# Redesigning a nanobody against desulfoferrodoxin

The target is bacterial desulfoferrodoxin: MTNKLEVYKCEVCGIVAETLDEGAGEMICCGQPMQLMAERTGDPAEEKHVPFVEPLADGIIVRLGQNAAHPMEPTHFIQWVEVIVPDGRTNRQFLTPGQEPHARFTGVDPDGLIVRAMCNVHGLWRS

The starting nanobody, numbered sequentially along its chain, is: QVQLVESGGGLVQAGGSLKVSCAASGRAVSKISVAWFRQAPGKEREFVSGINALGNTLYADSVKGRFTISRDNTKNTVSLQMDSLKPEDTAVYYCAAEEFAFELGEREDYYLYWGQGTQVTVSS

All structures and outcomes described here are computed predictions, plausible but untested by experiment.

## Step 1: L112N

The replacement L112N alters a leucine in the binder's CDR3 loop that rests against target Pro44, His49, His122 and Trp125. It is predicted to be severely damaging, and the variant cannot be placed reliably on the target. A small polar amide probably substitutes poorly for a hydrocarbon among these rings.

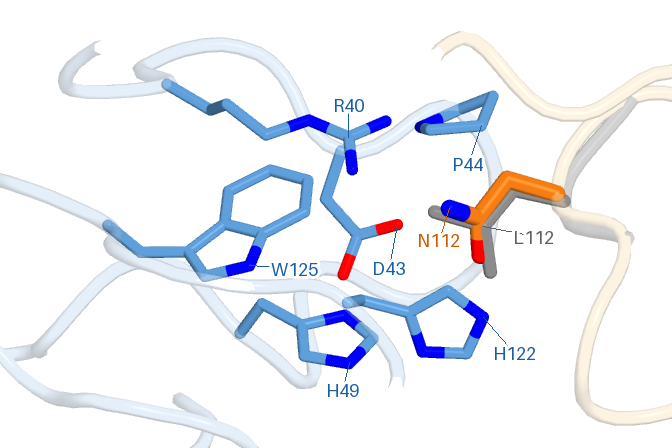
L112N overlaid on the earlier pose, with the old side chain gray, the new one orange and target residues, including Pro44, His49, His122 and Trp125, blue. Throughout, dashed lines are the polar contacts of just the one model drawn; the discussion ignores those that don't recur across predictions.

## Step 2: R107P

Binder Arg107, in CDR3, only grazes target Thr75, His76 and Val121. With proline here, the design is inferior by the score, and its position on the target is uncertain. Proline may restrict the loop's backbone, or the lost charge may matter.

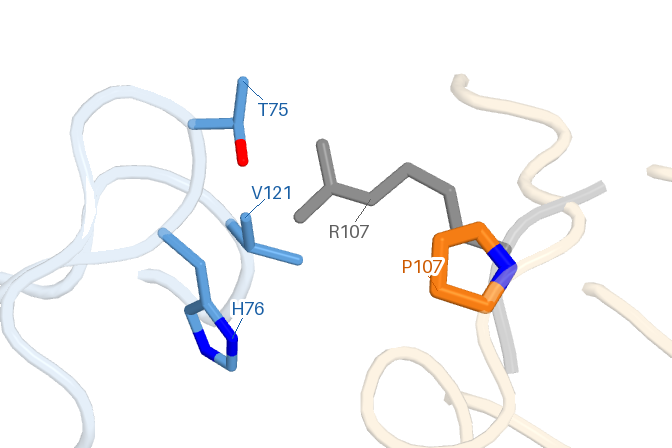
R107P beside target Thr75, His76 and Val121.

## Step 3: L112Q

L112Q puts glutamine where the binder's leucine meets target Pro44, His49, His122 and Trp125. This is predicted to weaken binding greatly. No dependable complex emerges, suggesting that a longer amide does not restore the nonpolar packing.

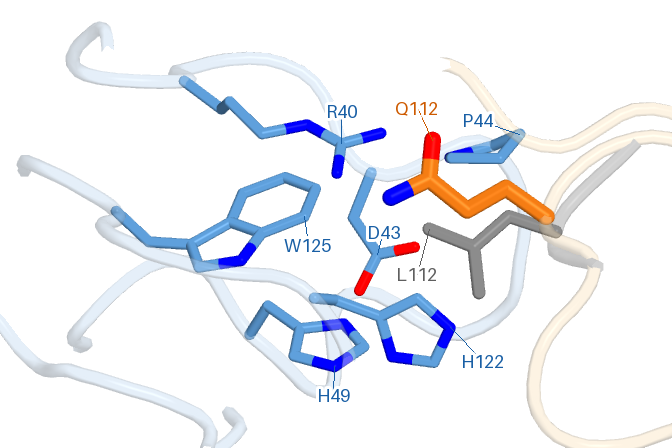
L112Q overlaid on the earlier pose, near target Pro44, His49, His122 and Trp125.

## Step 4: L112D

The same ring-flanked binder leucine becomes aspartate. The variant is far inferior by the score and has no clear placement. Burying a charge is probably costly, and nearby target Asp43 may add repulsion.

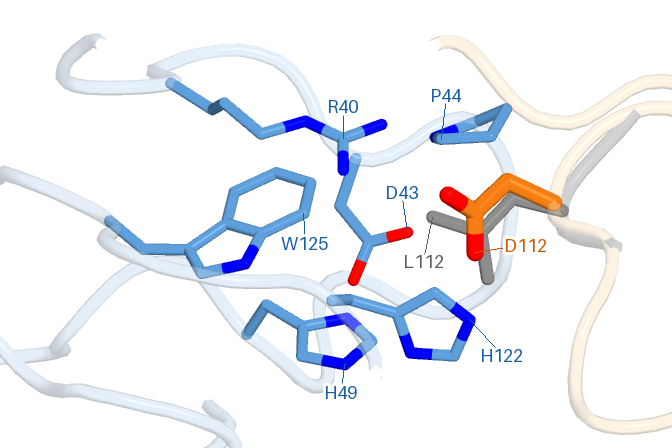
L112D overlaid on the earlier pose, near target Asp43, Pro44, His122 and Trp125.

## Step 5: Y111H

Y111H changes a CDR3 tyrosine that lightly brushes target His122. The replacement is predicted to be highly damaging and leaves the complex unresolved. So faint a contact does not explain the loss; the tyrosine may support the binder's own loop.

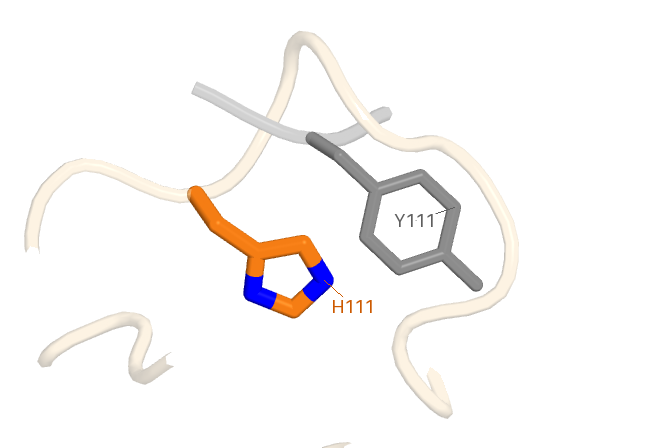
Y111H, with no target residue close enough to be drawn.

## Step 6: F100Q

Binder Phe100, a CDR3 residue lying against target Met37, becomes glutamine. The replacement is predicted to be tolerated, without gain, so the starting design remains the running best. Gln100 hydrogen-bonds to the backbone of target Val121 and touches His122, which may offset the lost methionine contact.

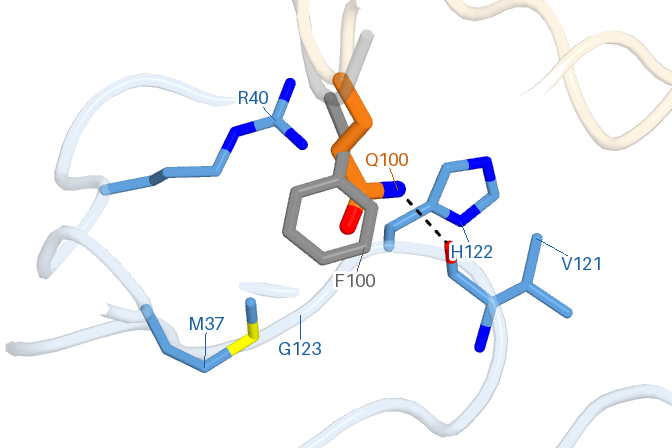
F100Q with target Met37, Arg40, Val121 and His122.

## Step 7: A53R

A53R introduces arginine at a CDR2 position with no consistent target contact. It is predicted to strengthen binding, and the variant becomes the running best.

Arg53 packs against target Glu11, forms a salt bridge with it and hydrogen-bonds to Gln35. Its length and positive charge probably let it engage an acid that alanine cannot reach. Elsewhere, binder Phe102 now meets target Lys9, and binder Arg107 pairs with target Glu73, although binder Asp109 also comes near that like-charged glutamate.

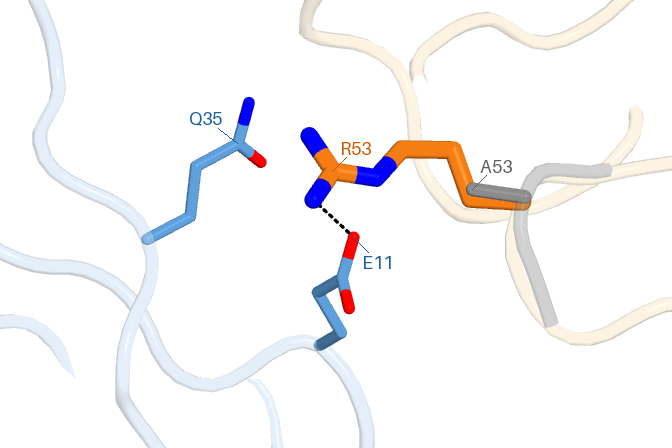
A53R near target Glu11 and Gln35, with the old binder overlaid on the new pose.

## Step 8: F100Y

In the running best, binder Phe100 touches target Gln35, Met37 and Arg40, and F100Y adds a hydroxyl to its ring. The two designs are about level by the score, so phenylalanine stays. Tyrosine keeps the same partners, suggesting that the hydroxyl adds little.

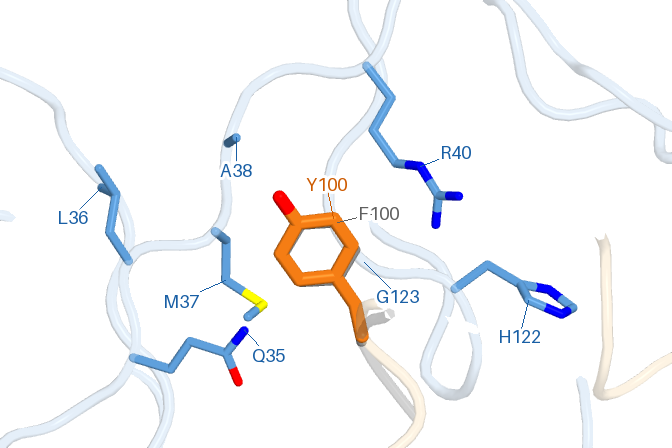
F100Y with target Gln35, Met37 and Arg40.

## Step 9: F100L

F100L sets leucine in place of the binder ring that meets target Gln35, Met37 and Arg40. The result is inferior by the score. Leucine keeps target Arg40 and gains His122, but loses Gln35 and Met37. Its branched shape may fit less well than a flat ring or amide.

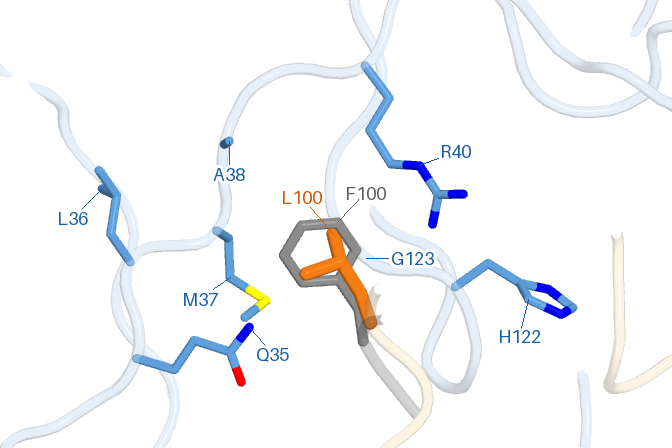
F100L with target Gln35, Met37, Arg40 and His122.

## Step 10: I32A, F100Y and A101L

Three binder residues change together. Ile32, in CDR1, has no persistent target contact; Phe100 meets target Gln35, Met37 and Arg40; and Ala101, in CDR3, touches target Val121 and shares a backbone hydrogen bond with it. The combination is predicted to be strongly advantageous, and all three replacements enter the running best.

Ala32 likewise lacks a regular partner, Tyr100 lies against target Met37, Arg40, His122 and Gly123, and Leu101 only skims target Val121. Binder Asp109 is no longer close to target Glu73. The loop may sit better with less repulsion, but no single replacement can take the credit, and F100Y alone makes little difference.

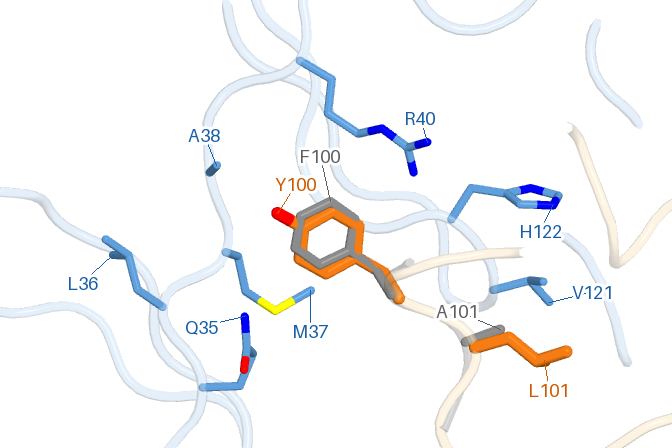
F100Y and A101L with target Met37, Arg40, Val121 and His122.

## Step 11: E98Y, Y110F and Y111R

This step changes three CDR3 residues. Glu98 forms a salt bridge with target Arg40 and touches His122. Binder Tyr110 hydrogen-bonds to the backbone of target Thr75, contacts His76 and Val121, and bonds to His122 through its own backbone. Binder Tyr111 just reaches target His122.

Together the replacements are predicted to weaken binding sharply, and no trustworthy arrangement results. Losing the salt bridge and the Tyr110 hydroxyl may contribute, but the effects cannot be separated.

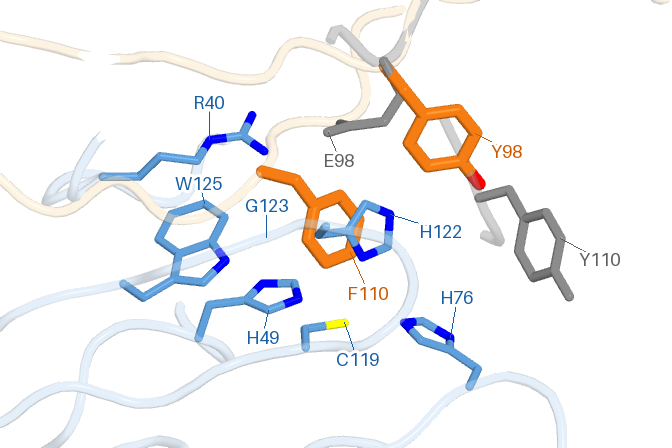
Y110F and E98Y overlaid on the earlier pose, near target Arg40, His76 and His122.

## Step 12: F102L

Binder Phe102, in CDR3, spans target Lys9, Cys10, Glu11 and Gln35. Replacing it with leucine is predicted to be damaging. Only the Lys9 and Glu11 contacts survive, while binder Arg53 loses its packing with target Glu11 and its hydrogen bond to Gln35. Leucine apparently engages too little of this largely polar patch.

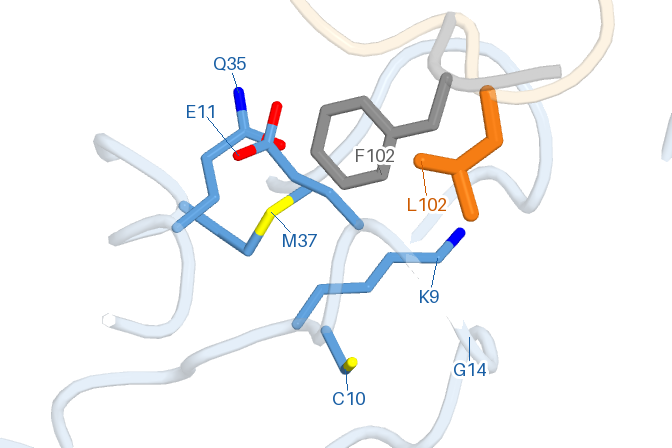
F102L with target Lys9, Cys10, Glu11 and Gln35.

## Step 13: R107K

R107K exchanges a binder arginine that now forms a salt bridge with target Glu73 and a hydrogen bond with Thr75. Lysine is predicted to be tolerated, but is not carried forward. The salt bridge persists without the hydrogen bond, and binder Leu112 loses contact with target His49. Positive charge seems to be the more useful feature here.

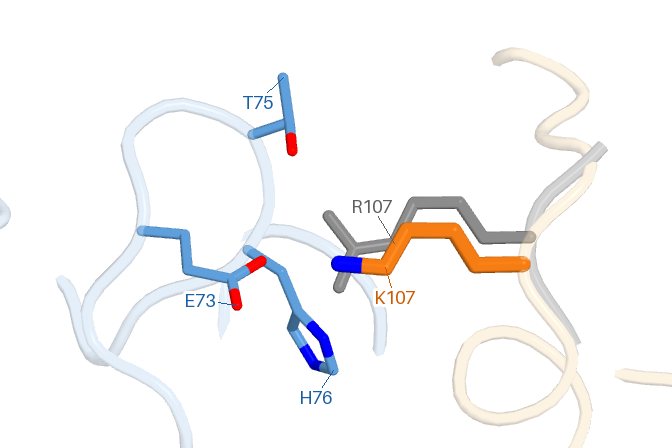
R107K with target Glu73, Thr75 and His76.

## Step 14: E98F

Binder Glu98, paired with target Arg40 and resting on His122, becomes phenylalanine. By the score this variant is far inferior, and its contacts cannot be assigned reliably. A bulky neutral ring cannot form the salt bridge, a likely cause that also fits step 11.

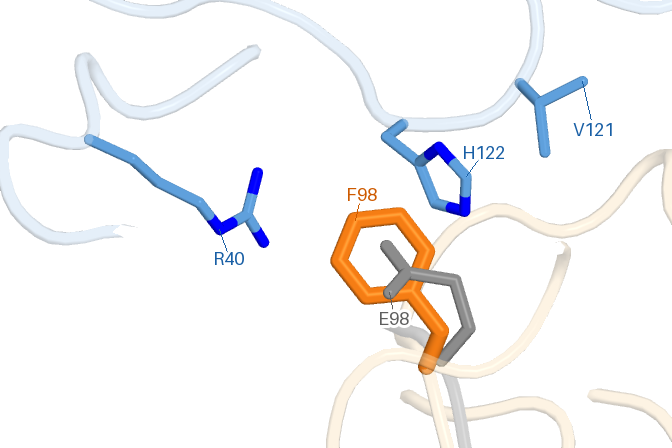
E98F with target Arg40, Val121 and His122.

## Step 15: R107H, D109F and L112I

Of these three CDR3 residues, Arg107 engages target Glu73 and Thr75; Asp109 hydrogen-bonds to target His76 and, through its backbone, His122; and Leu112 sits among target Pro44, His49, His122 and Trp125. The set is predicted to be very damaging, with no convincing placement. Lost polar bonds or isoleucine's different branching could each be responsible.

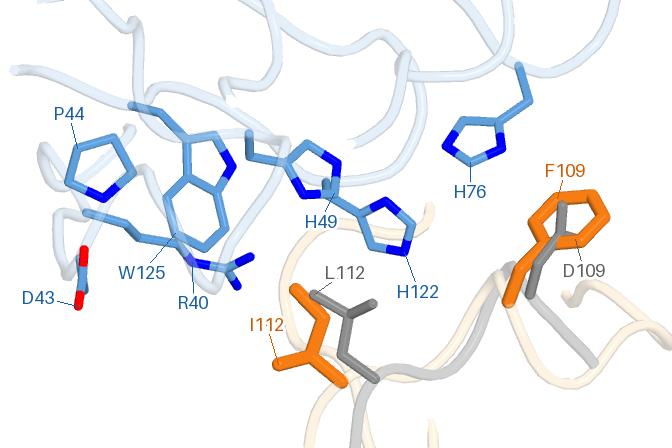
L112I and D109F with target Pro44, His76, His122 and Trp125.

## Step 16: R53Y

R53Y substitutes tyrosine for the CDR2 arginine that pairs with target Glu11 and hydrogen-bonds to Gln35. It is predicted to weaken binding. Tyrosine touches Glu11 and hydrogen-bonds to it, but the salt bridge and Gln35 bond disappear, and binder Phe102 loses target Cys10. A neutral donor probably suits this acid less well than a cation.

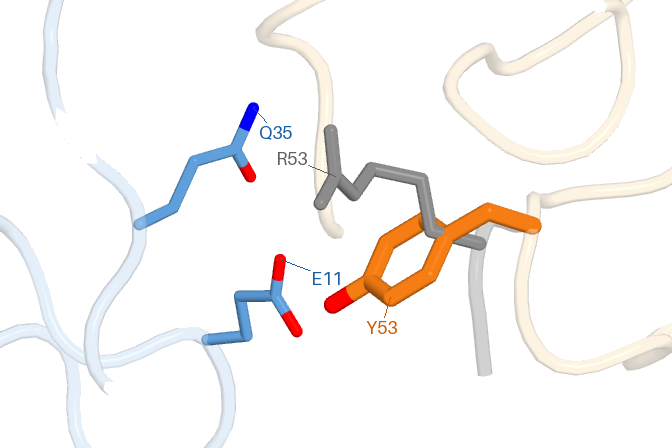
R53Y with target Glu11 and Gln35.

## Step 17: F102Q

F102Q places glutamine where the binder's ring covers target Lys9, Cys10, Glu11 and Gln35. The variant is superior by the score and becomes the running best.

Gln102 still packs against target Lys9 and Glu11, and hydrogen-bonds to the Lys9 backbone and to Gln35. Target Gln35 also gains a bond with the backbone of binder Glu99 while losing its bond with binder Arg53. The amide probably satisfies polar groups that phenylalanine and leucine can at most cover.

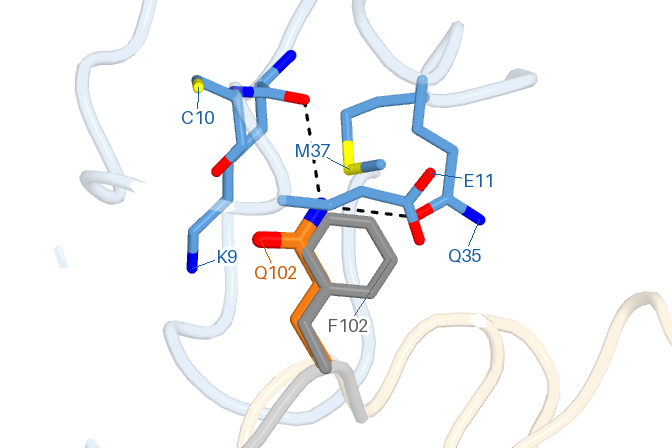
F102Q with target Lys9, Cys10, Glu11 and Gln35.

## What the target wants from a binder

The best design overall carries I32A, A53R, F100Y, A101L and F102Q. It is far superior to the start by the score, and its interface is predicted with confidence.

Its sequence is: QVQLVESGGGLVQAGGSLKVSCAASGRAVSKASVAWFRQAPGKEREFVSGINRLGNTLYADSVKGRFTISRDNTKNTVSLQMDSLKPEDTAVYYCAAEEYLQELGEREDYYLYWGQGTQVTVSS

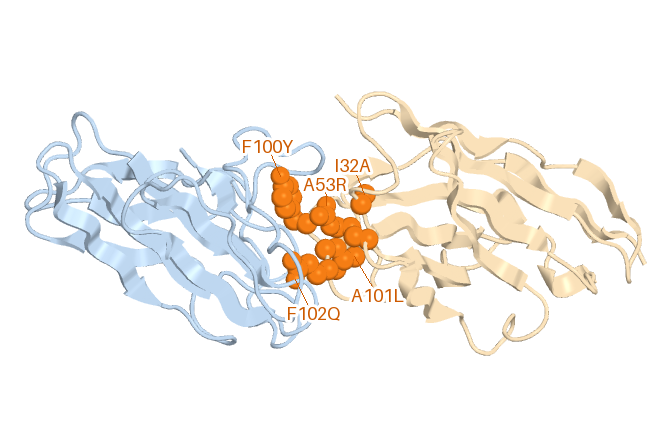
The final complex, with the target pale blue, the binder pale orange and side chains that differ from the start as orange spheres.

The predictions favor an interface carried mainly by CDR3, with a hydrophobic leucine at binder position 112 against target Pro44, His122 and Trp125. They also favor complementary charges: glutamate at 98 for target Arg40, arginine at 53 in CDR2 for target Glu11, and arginine or lysine at 107 for target Glu73.

Binder position 102 does best with glutamine, which hydrogen-bonds to target Lys9 and Gln35. Position 100 accepts phenylalanine or tyrosine, and glutamine at least in the starting design. Binder Asp109 and Tyr110 supply hydrogen bonds around target Thr75, His76 and His122, though neither is tested alone. Ala32 and Leu101 are supported only as a set with Tyr100.

The predictions disfavor amides or aspartate at binder position 112, an aromatic ring at 98, leucine at 100 or 102, tyrosine at 53 and proline at 107. They also favor keeping binder Tyr111, despite its minimal contact with the target.